Binder design against a DUF5130 family protein

The target was a DUF5130 family protein from Actinomycetota, possibly a single domain of it. Its site consisted mainly of a helix face and neighbouring strands.

Target sequence: MLAGDSLTTDDVERIEVTVARERARCGVDFSVYVGALEQGRDTALALHAELGEAADDAVLVAVDPGARSTEIVTGAKARRWVDDRACALAALAMISSLSGGDLVGGICHGLTTLGDQARHPQALHTDQP

Starting minibinder, 63 residues: MSEEERKKILGKIVIELIEETGWKPTAEDAEFDEEDLEEVLALFLSNPKNRELALKIIEKYLA

Predicted complex (target, then binder):
């Protein structure tokens, strides 16, 4: 999934480490897509649906560097933890780095923002022991 | 300055910042309050590559 910019192995690992960290912090499954969103949000919705049974618990973060667009799709169950406000803030956080040409940094900022905004007492008040 | 005026100015700053980047956020929107807008601005300022742009826009509304 290399589109527009060169994503090195290190870049992919940075994103994957961030996904794992934020999942551990807030209990939400994040998925990342970098590439063309030819129909914008409709493409992002289709990509999210491809997660299958996991889709309801997942948040997809999609970035189209060529079109300079971002989309965040929250599964029905994930919306208990990550609401529209969190997604809107995360999209703007991504743009704060994407605008400077830092694709990986932008994605990681978005993921971190989602983790921070997702029921911020997740570490204090988790459903898991 | 009233809370409503402060929020309105912050909103204009954030909107102009996003427009200047050329990036399009998701169409799925939520209404931002003042704290949200301040957080977005802080995110832009935390990135040195955006700091000059962000400060330029802020100065426009403070002048």
């Amino acid at each position: 999934m290399l589109a527009g910019d060169s994503l090195t192995t290190d870049d992919v690992e940075r994103i994957e480490v961030t996904v794992a960290r934020e999942r551990a912090r807030c209990g939400v499954d994040f998925s990342v897509y970098v590439g063309a969103l030819e129909q914008g949000r409709d493409t992002a919705l289709a990509l999210h649906a491809e997660l299958g049974e996991a889709a309801d618990d997942a948040v997809l973060v999609a970035v189209d560097p060529g079109a300079r667009s971002t989309e965040i799709v929250t599964g029905a169950k994930a919306r208990r933890w990550v609401d529209d406000r969190a997604c809107a803030l995360a999209a703007l956080a991504m743009i704060s780095s994407l605008s400077g040409g830092d694709l990986v940094g932008g994605i990681c900022h978005g993921l971190t923002t989602l983790g921070d905004q997702a029921r911020h007492p997740q570490a204090l008040h988790t459903d898991q022991p | 300055m009233s809370e409503e005026e402060r929020k309105k100015i912050l909103g204009k700053i954030v909107i102009e910042l996003i427009e200047e980047t050329g990036w399009k956020p998701t169409a799925e929107d939520a209404e931002f309050d003042e704290e949200d807008l301040e957080e977005v601005l802080a995110l832009f300022l935390s990135n040195p590559k955006n700091r000059e742009l962000a400060l330029k826009i802020i100065e426009k509304y403070l002048a």

All structures and outcomes here were computed predictions, not measurements. Each candidate was compared with the parent sequence, the best design up to that point.

The first candidate made K24R and A27E in the binder's long loop. K24 had paired its backbone with target R68 and T70 and touched S69, while A27 had grazed E71. The modelled interaction got stronger, and this became the parent sequence. R24 kept the pairing and added a hydrogen bond involving the backbone at T70, a possible reason, since E27 found no steady partner.

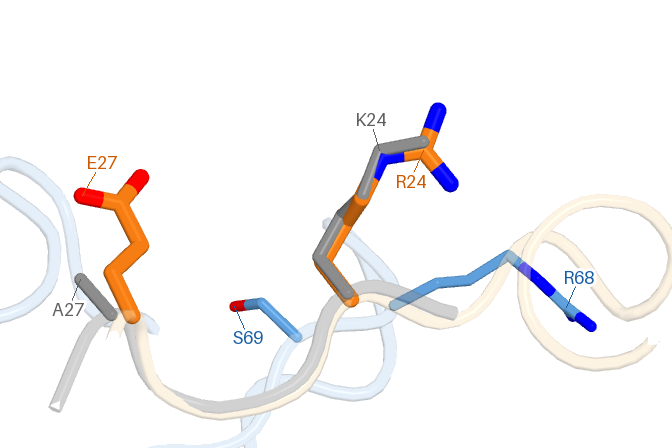
K24R and A27E near target R68 and S69, with old side chains gray, new ones orange and target residues blue. Only one of the repeated predictions is pictured each time, with dashes for its possible hydrogen bonds; the text goes by what most predictions agree on, which may be fewer bonds.

E28D, E31D and F32N came next, in the same loop. E28 had lain against the like-charged target D84, E31 had brushed R85, and F32 had covered A88, L89 and L92. The predicted interaction was far weaker, with no reliable placement of the binder. A polar asparagine probably suited that hydrophobic patch poorly.

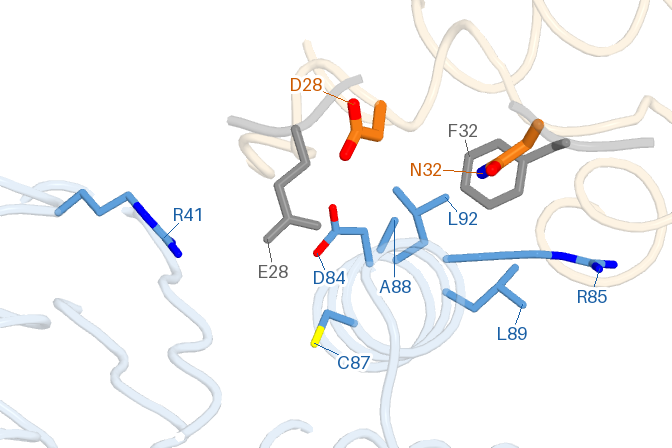
F32N and E28D, overlaid on the parent's pose, with target D84, A88, L89 and L92.

Another candidate combined E28R, beside target D84, with F44P and N50L. F44, in the second helix, had rested on target I95 and S96; N50, in the third, had hydrogen-bonded to S96 and S99. The modelled interaction weakened sharply, leaving the pose uncertain. Proline may have disrupted the helix, obscuring any benefit of reversing the charge.

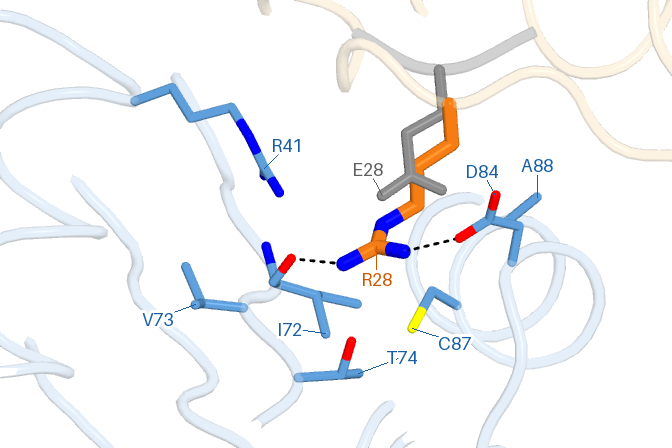
E28R with target R41, D84 and A88.

P25M, F32L and N47E changed loop residues that had touched, respectively, target I95, the A88/L89/L92 patch and the S96 backbone. The modelled interaction strengthened, and all three were carried forward. M25 reached target A91 and L92 as well as I95, whereas L32 kept only L89 and E47 merely grazed S96. Methionine's longer nonpolar side chain plausibly outweighed those losses, though it was not tested alone.

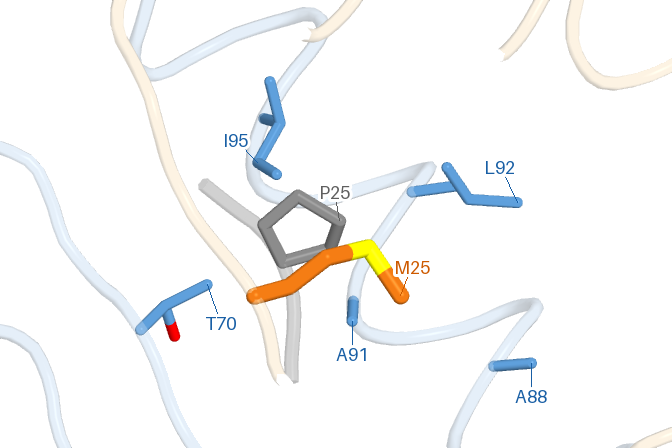
P25M with target A91, L92 and I95.

E3R and T21V lay in the first helix. E3 had no steady partner, while T21 had touched target S99 and made a backbone hydrogen bond to R68. The predicted interaction was about the same, so the parent sequence stayed. R3 remained unengaged and V21 kept both contacts, suggesting that threonine's hydroxyl was dispensable.

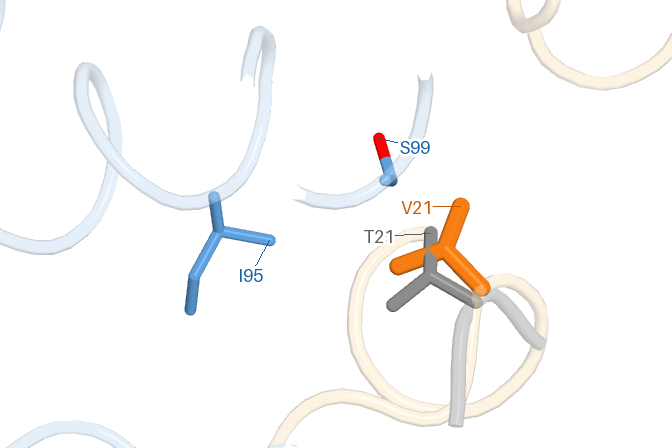
T21V with target I95 and S99.

A30H and N50H replaced a loop alanine lying against target D84 and the asparagine bonded to S96 and S99. This gave a weaker modelled interaction and was dropped. H30 hardly reached D84, and H50 kept the S96 bond but only leaned on S99. The rings may have been too bulky for these positions.

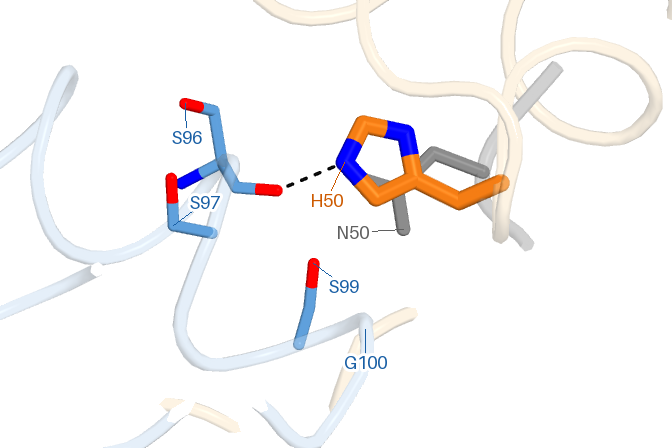
N50H with target S96, S99 and G100.

T21V, beside target R68 and S99, returned with T26S and N50S. Loop residue T26 had touched target R41 and hydrogen-bonded to E71; N50 had bonded to S96 and S99. The modelled interaction grew stronger, giving a new parent sequence. V21 kept its contacts, S26 kept the E71 bond, and S50 lost both hydrogen bonds. Binder W23 and R24 regained contacts with target T70, and E28 moved away from D84, so the smaller side chains may have let the loop settle.

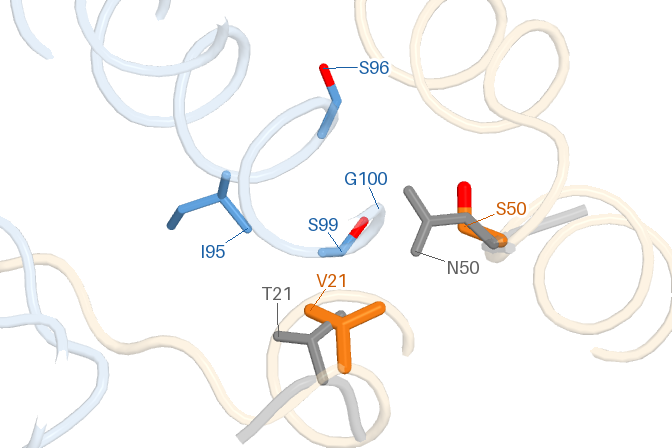
T21V and N50S with target I95, S96 and S99.

G22E, W23K and V40Y followed. G22 had made a backbone bond to target R68, W23 had nestled among V63, R68, S69, T70, I95 and L98, and V40, in the second helix, had touched L92. The predicted interaction became much weaker, and no dependable pose emerged. Losing the broad tryptophan ring between strand and helix was a likely contributor.

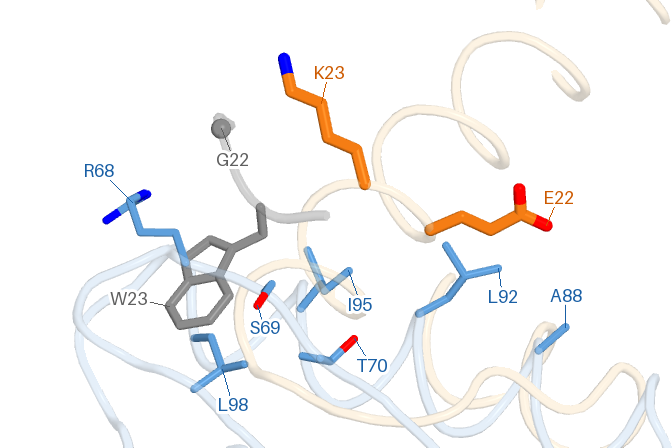
W23K and G22E, overlaid on the parent's pose, with target R68, T70, I95 and L98.

A30L and F44H altered the binder's contacts with target D84 and with I95 and S96, respectively. A much weaker modelled interaction resulted. L30 left D84 and grazed L92, while H44 kept phenylalanine's partners and hydrogen-bonded to the L92 backbone. The loop lost contacts with target T70 and C87, suggesting that the new bond could not offset a displaced loop.

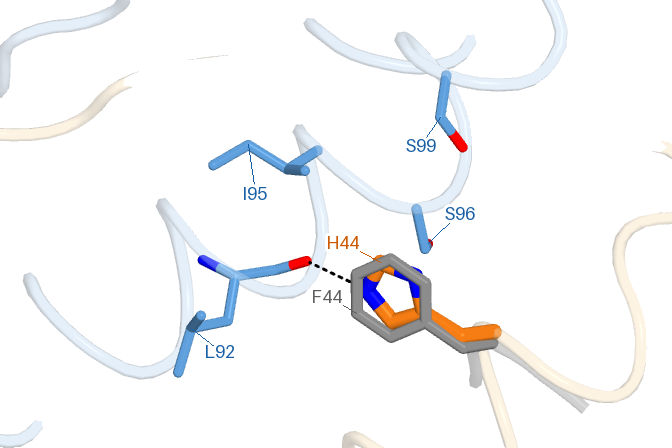
F44H with target L92, I95 and S96.

G22R, L32M and L43I were tried together. G22 had bonded to target R68, L32 had rested on R85 and L89, and L43, in the second helix, on A93 and H109. The modelled interaction got far weaker. None of the replacements held a steady contact. Glycine may have allowed a turn that arginine resists, and branched isoleucine suits helices less than leucine, but the causes could not be separated.

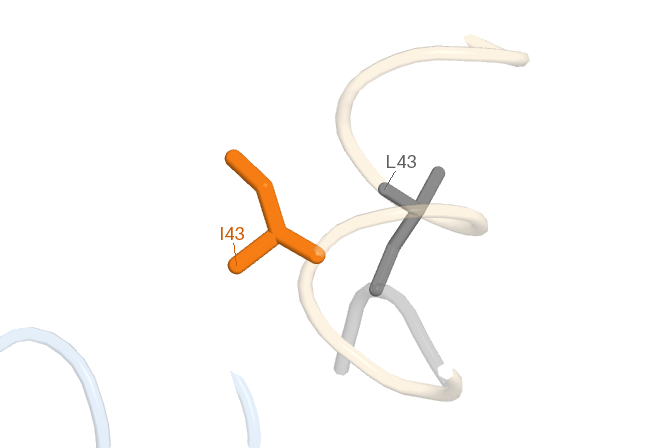
L43I, with the old binder overlaid on the new pose and no target residue close enough to draw.

W23E and E27I replaced the tryptophan spanning the target's strand and helix, and a glutamate that by then touched target C87 and A88 and hydrogen-bonded to the I72 backbone. The predicted interaction weakened greatly. E23 formed a salt bridge with R68 and still touched I95, but lost V63, S69, T70 and L98; I27 had no steady partner. One charge pair apparently could not replace these contacts.

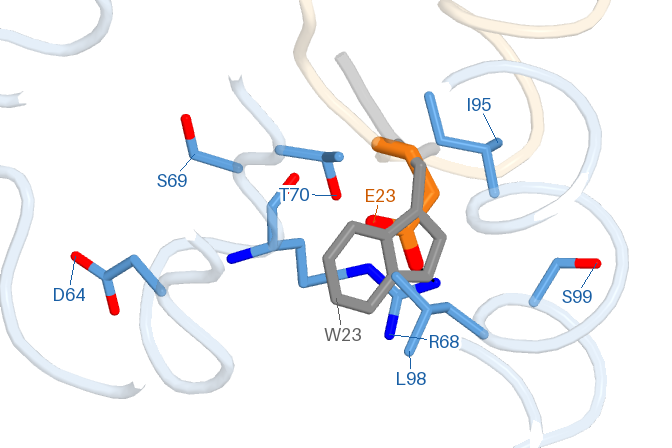
W23E with target R68, T70, I95 and L98.

E27V and A30R changed the loop where it met target I72, C87, A88 and D84. The modelled interaction was again far weaker, without a trustworthy pose. Valine could not make glutamate's hydrogen bond, and arginine, although opposite in charge to D84, may have been too large.

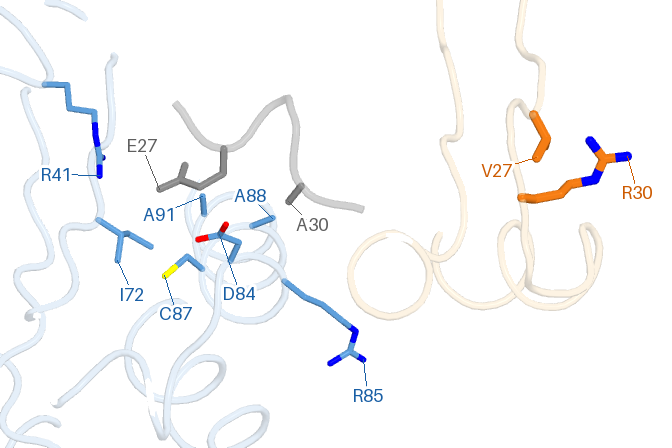
E27V and A30R, overlaid on the parent's pose, with target I72, D84, C87 and A88.

E31Y and F44Y put tyrosines where binder E31 had brushed target R85 and F44 had covered I95 and S96. The predicted interaction got much weaker. Y31 still only brushed R85, Y44 lost I95, and binder E27 left C87 and A88. The added hydroxyl at 44 may have fitted poorly beside nonpolar I95.

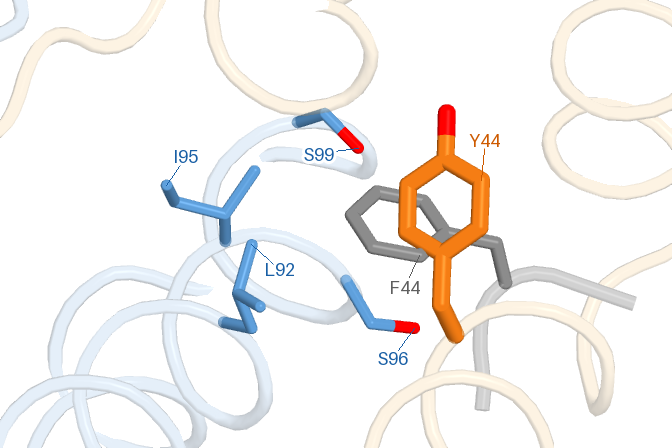
F44Y with target L92, I95 and S96.

E27I was then combined with L32F and K49E. E27 had met target I72, C87 and A88, L32 had met R85 and L89, and K49, in the third helix, had touched and hydrogen-bonded to G100. The modelled interaction weakened severely, with no reliable placement. Earlier parents had accommodated F32, which made the other two changes likelier causes.

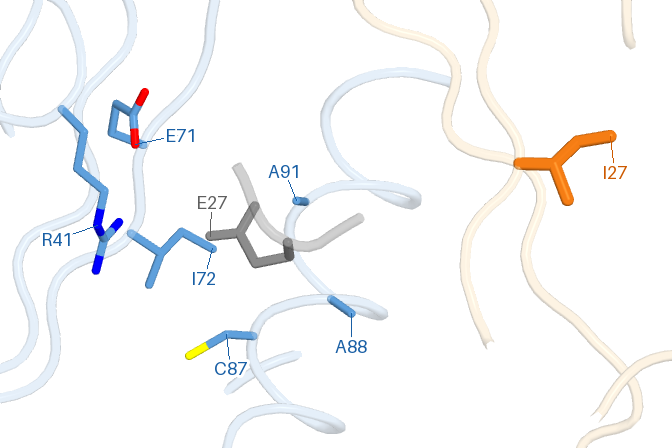
E27I, overlaid on the parent's pose, with target I72, C87 and A88.

M25L, E27W and E31D altered loop residues lying against target A91, L92 and I95, against I72, C87 and A88, and lightly against R85, respectively. The predicted interaction was much weaker and the pose unresolved. Leucine may have lacked methionine's reach, and tryptophan may have crowded glutamate's place.

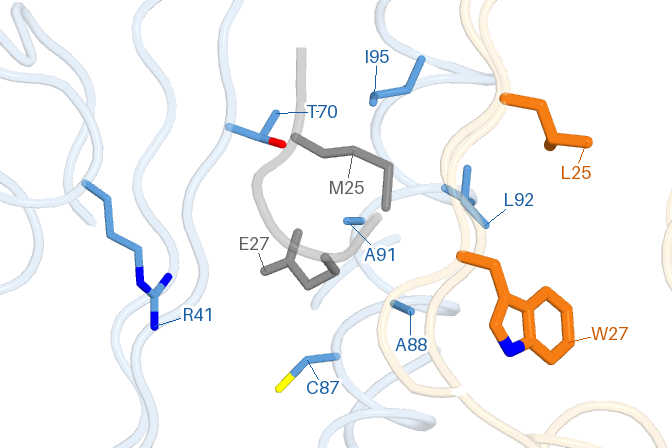
E27W and M25L, overlaid on the parent's pose, with target C87, A88, A91 and L92.

I18V shortened a first-helix residue resting on target L92, and D33T replaced a loop residue with no steady partner. The modelled interaction got stronger, and both changes entered the parent sequence. V18 only grazed L92 and I95, and T33 stayed unengaged, so the contacts did not explain the gain.

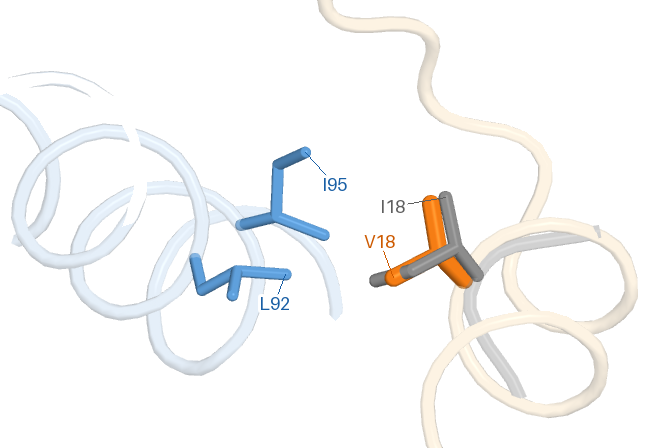
I18V with target L92 and I95.

E3R, E28L and E34I replaced glutamates in the first helix, long loop and second helix, none then in steady contact with the target. The predicted interaction came out far weaker. Only L28 found a partner, target A88, while the loop lost contacts with T70 and C87. The new nonpolar contact may have pulled the loop out of position.

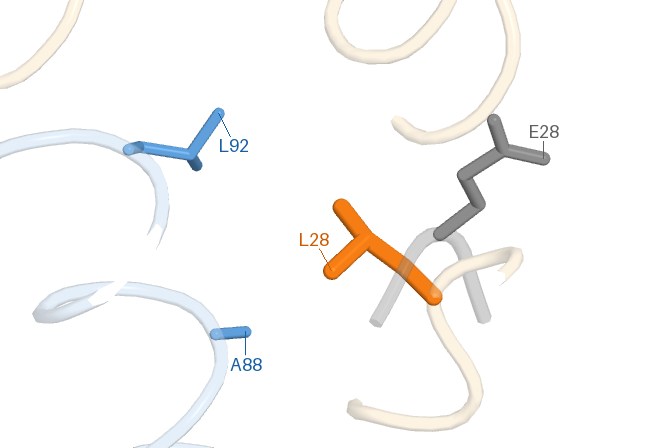
E28L with target A88 and L92.

The best design overall was the candidate that introduced I18V and D33T, and it also carried T21V, K24R, P25M, T26S, A27E, F32L, N47E and N50S. Its modelled interaction was far stronger than the starting design's, with a confidently predicted interface.

Final sequence: MSEEERKKILGKIVIELVEEVGWRMSEEDAELTEEDLEEVLALFLSEPKSRELALKIIEKYLA

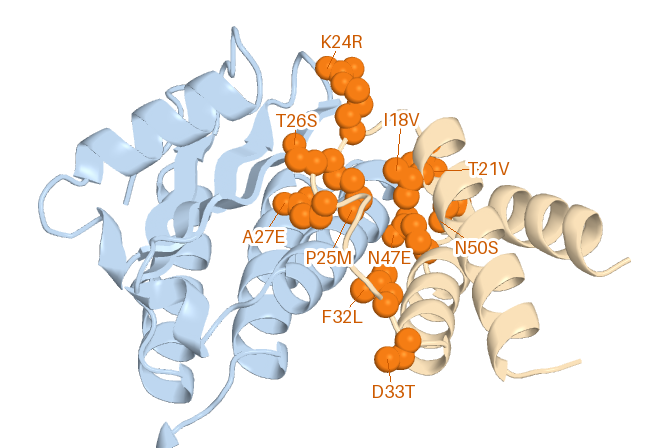
The final complex, target pale blue and binder pale orange, with side chains that differ from the start as orange spheres.

The predictions favored a binder loop fitted along the target's R68–E71 strand: glycine at 22, tryptophan at 23 reaching target I95 and L98, backbone pairing at 24, and a small hydrogen-bonding residue at 26. On the target helix, they favored nonpolar binder side chains, with M25, L32, V40, L43 and F44 covering target L89, A91, L92, A93 and I95. Binder E27 lay against target C87 and A88, and D36 paired with target R85. Small residues were preferred at binder positions 30 and 50.

Most changes came in groups, so individual effects remain inferences. With that caveat, the predictions argued against charged residues at binder positions 22 and 23, large or branched nonpolar replacements for E27, bulk at 30, asparagine at 32, and proline or more polar rings at 44.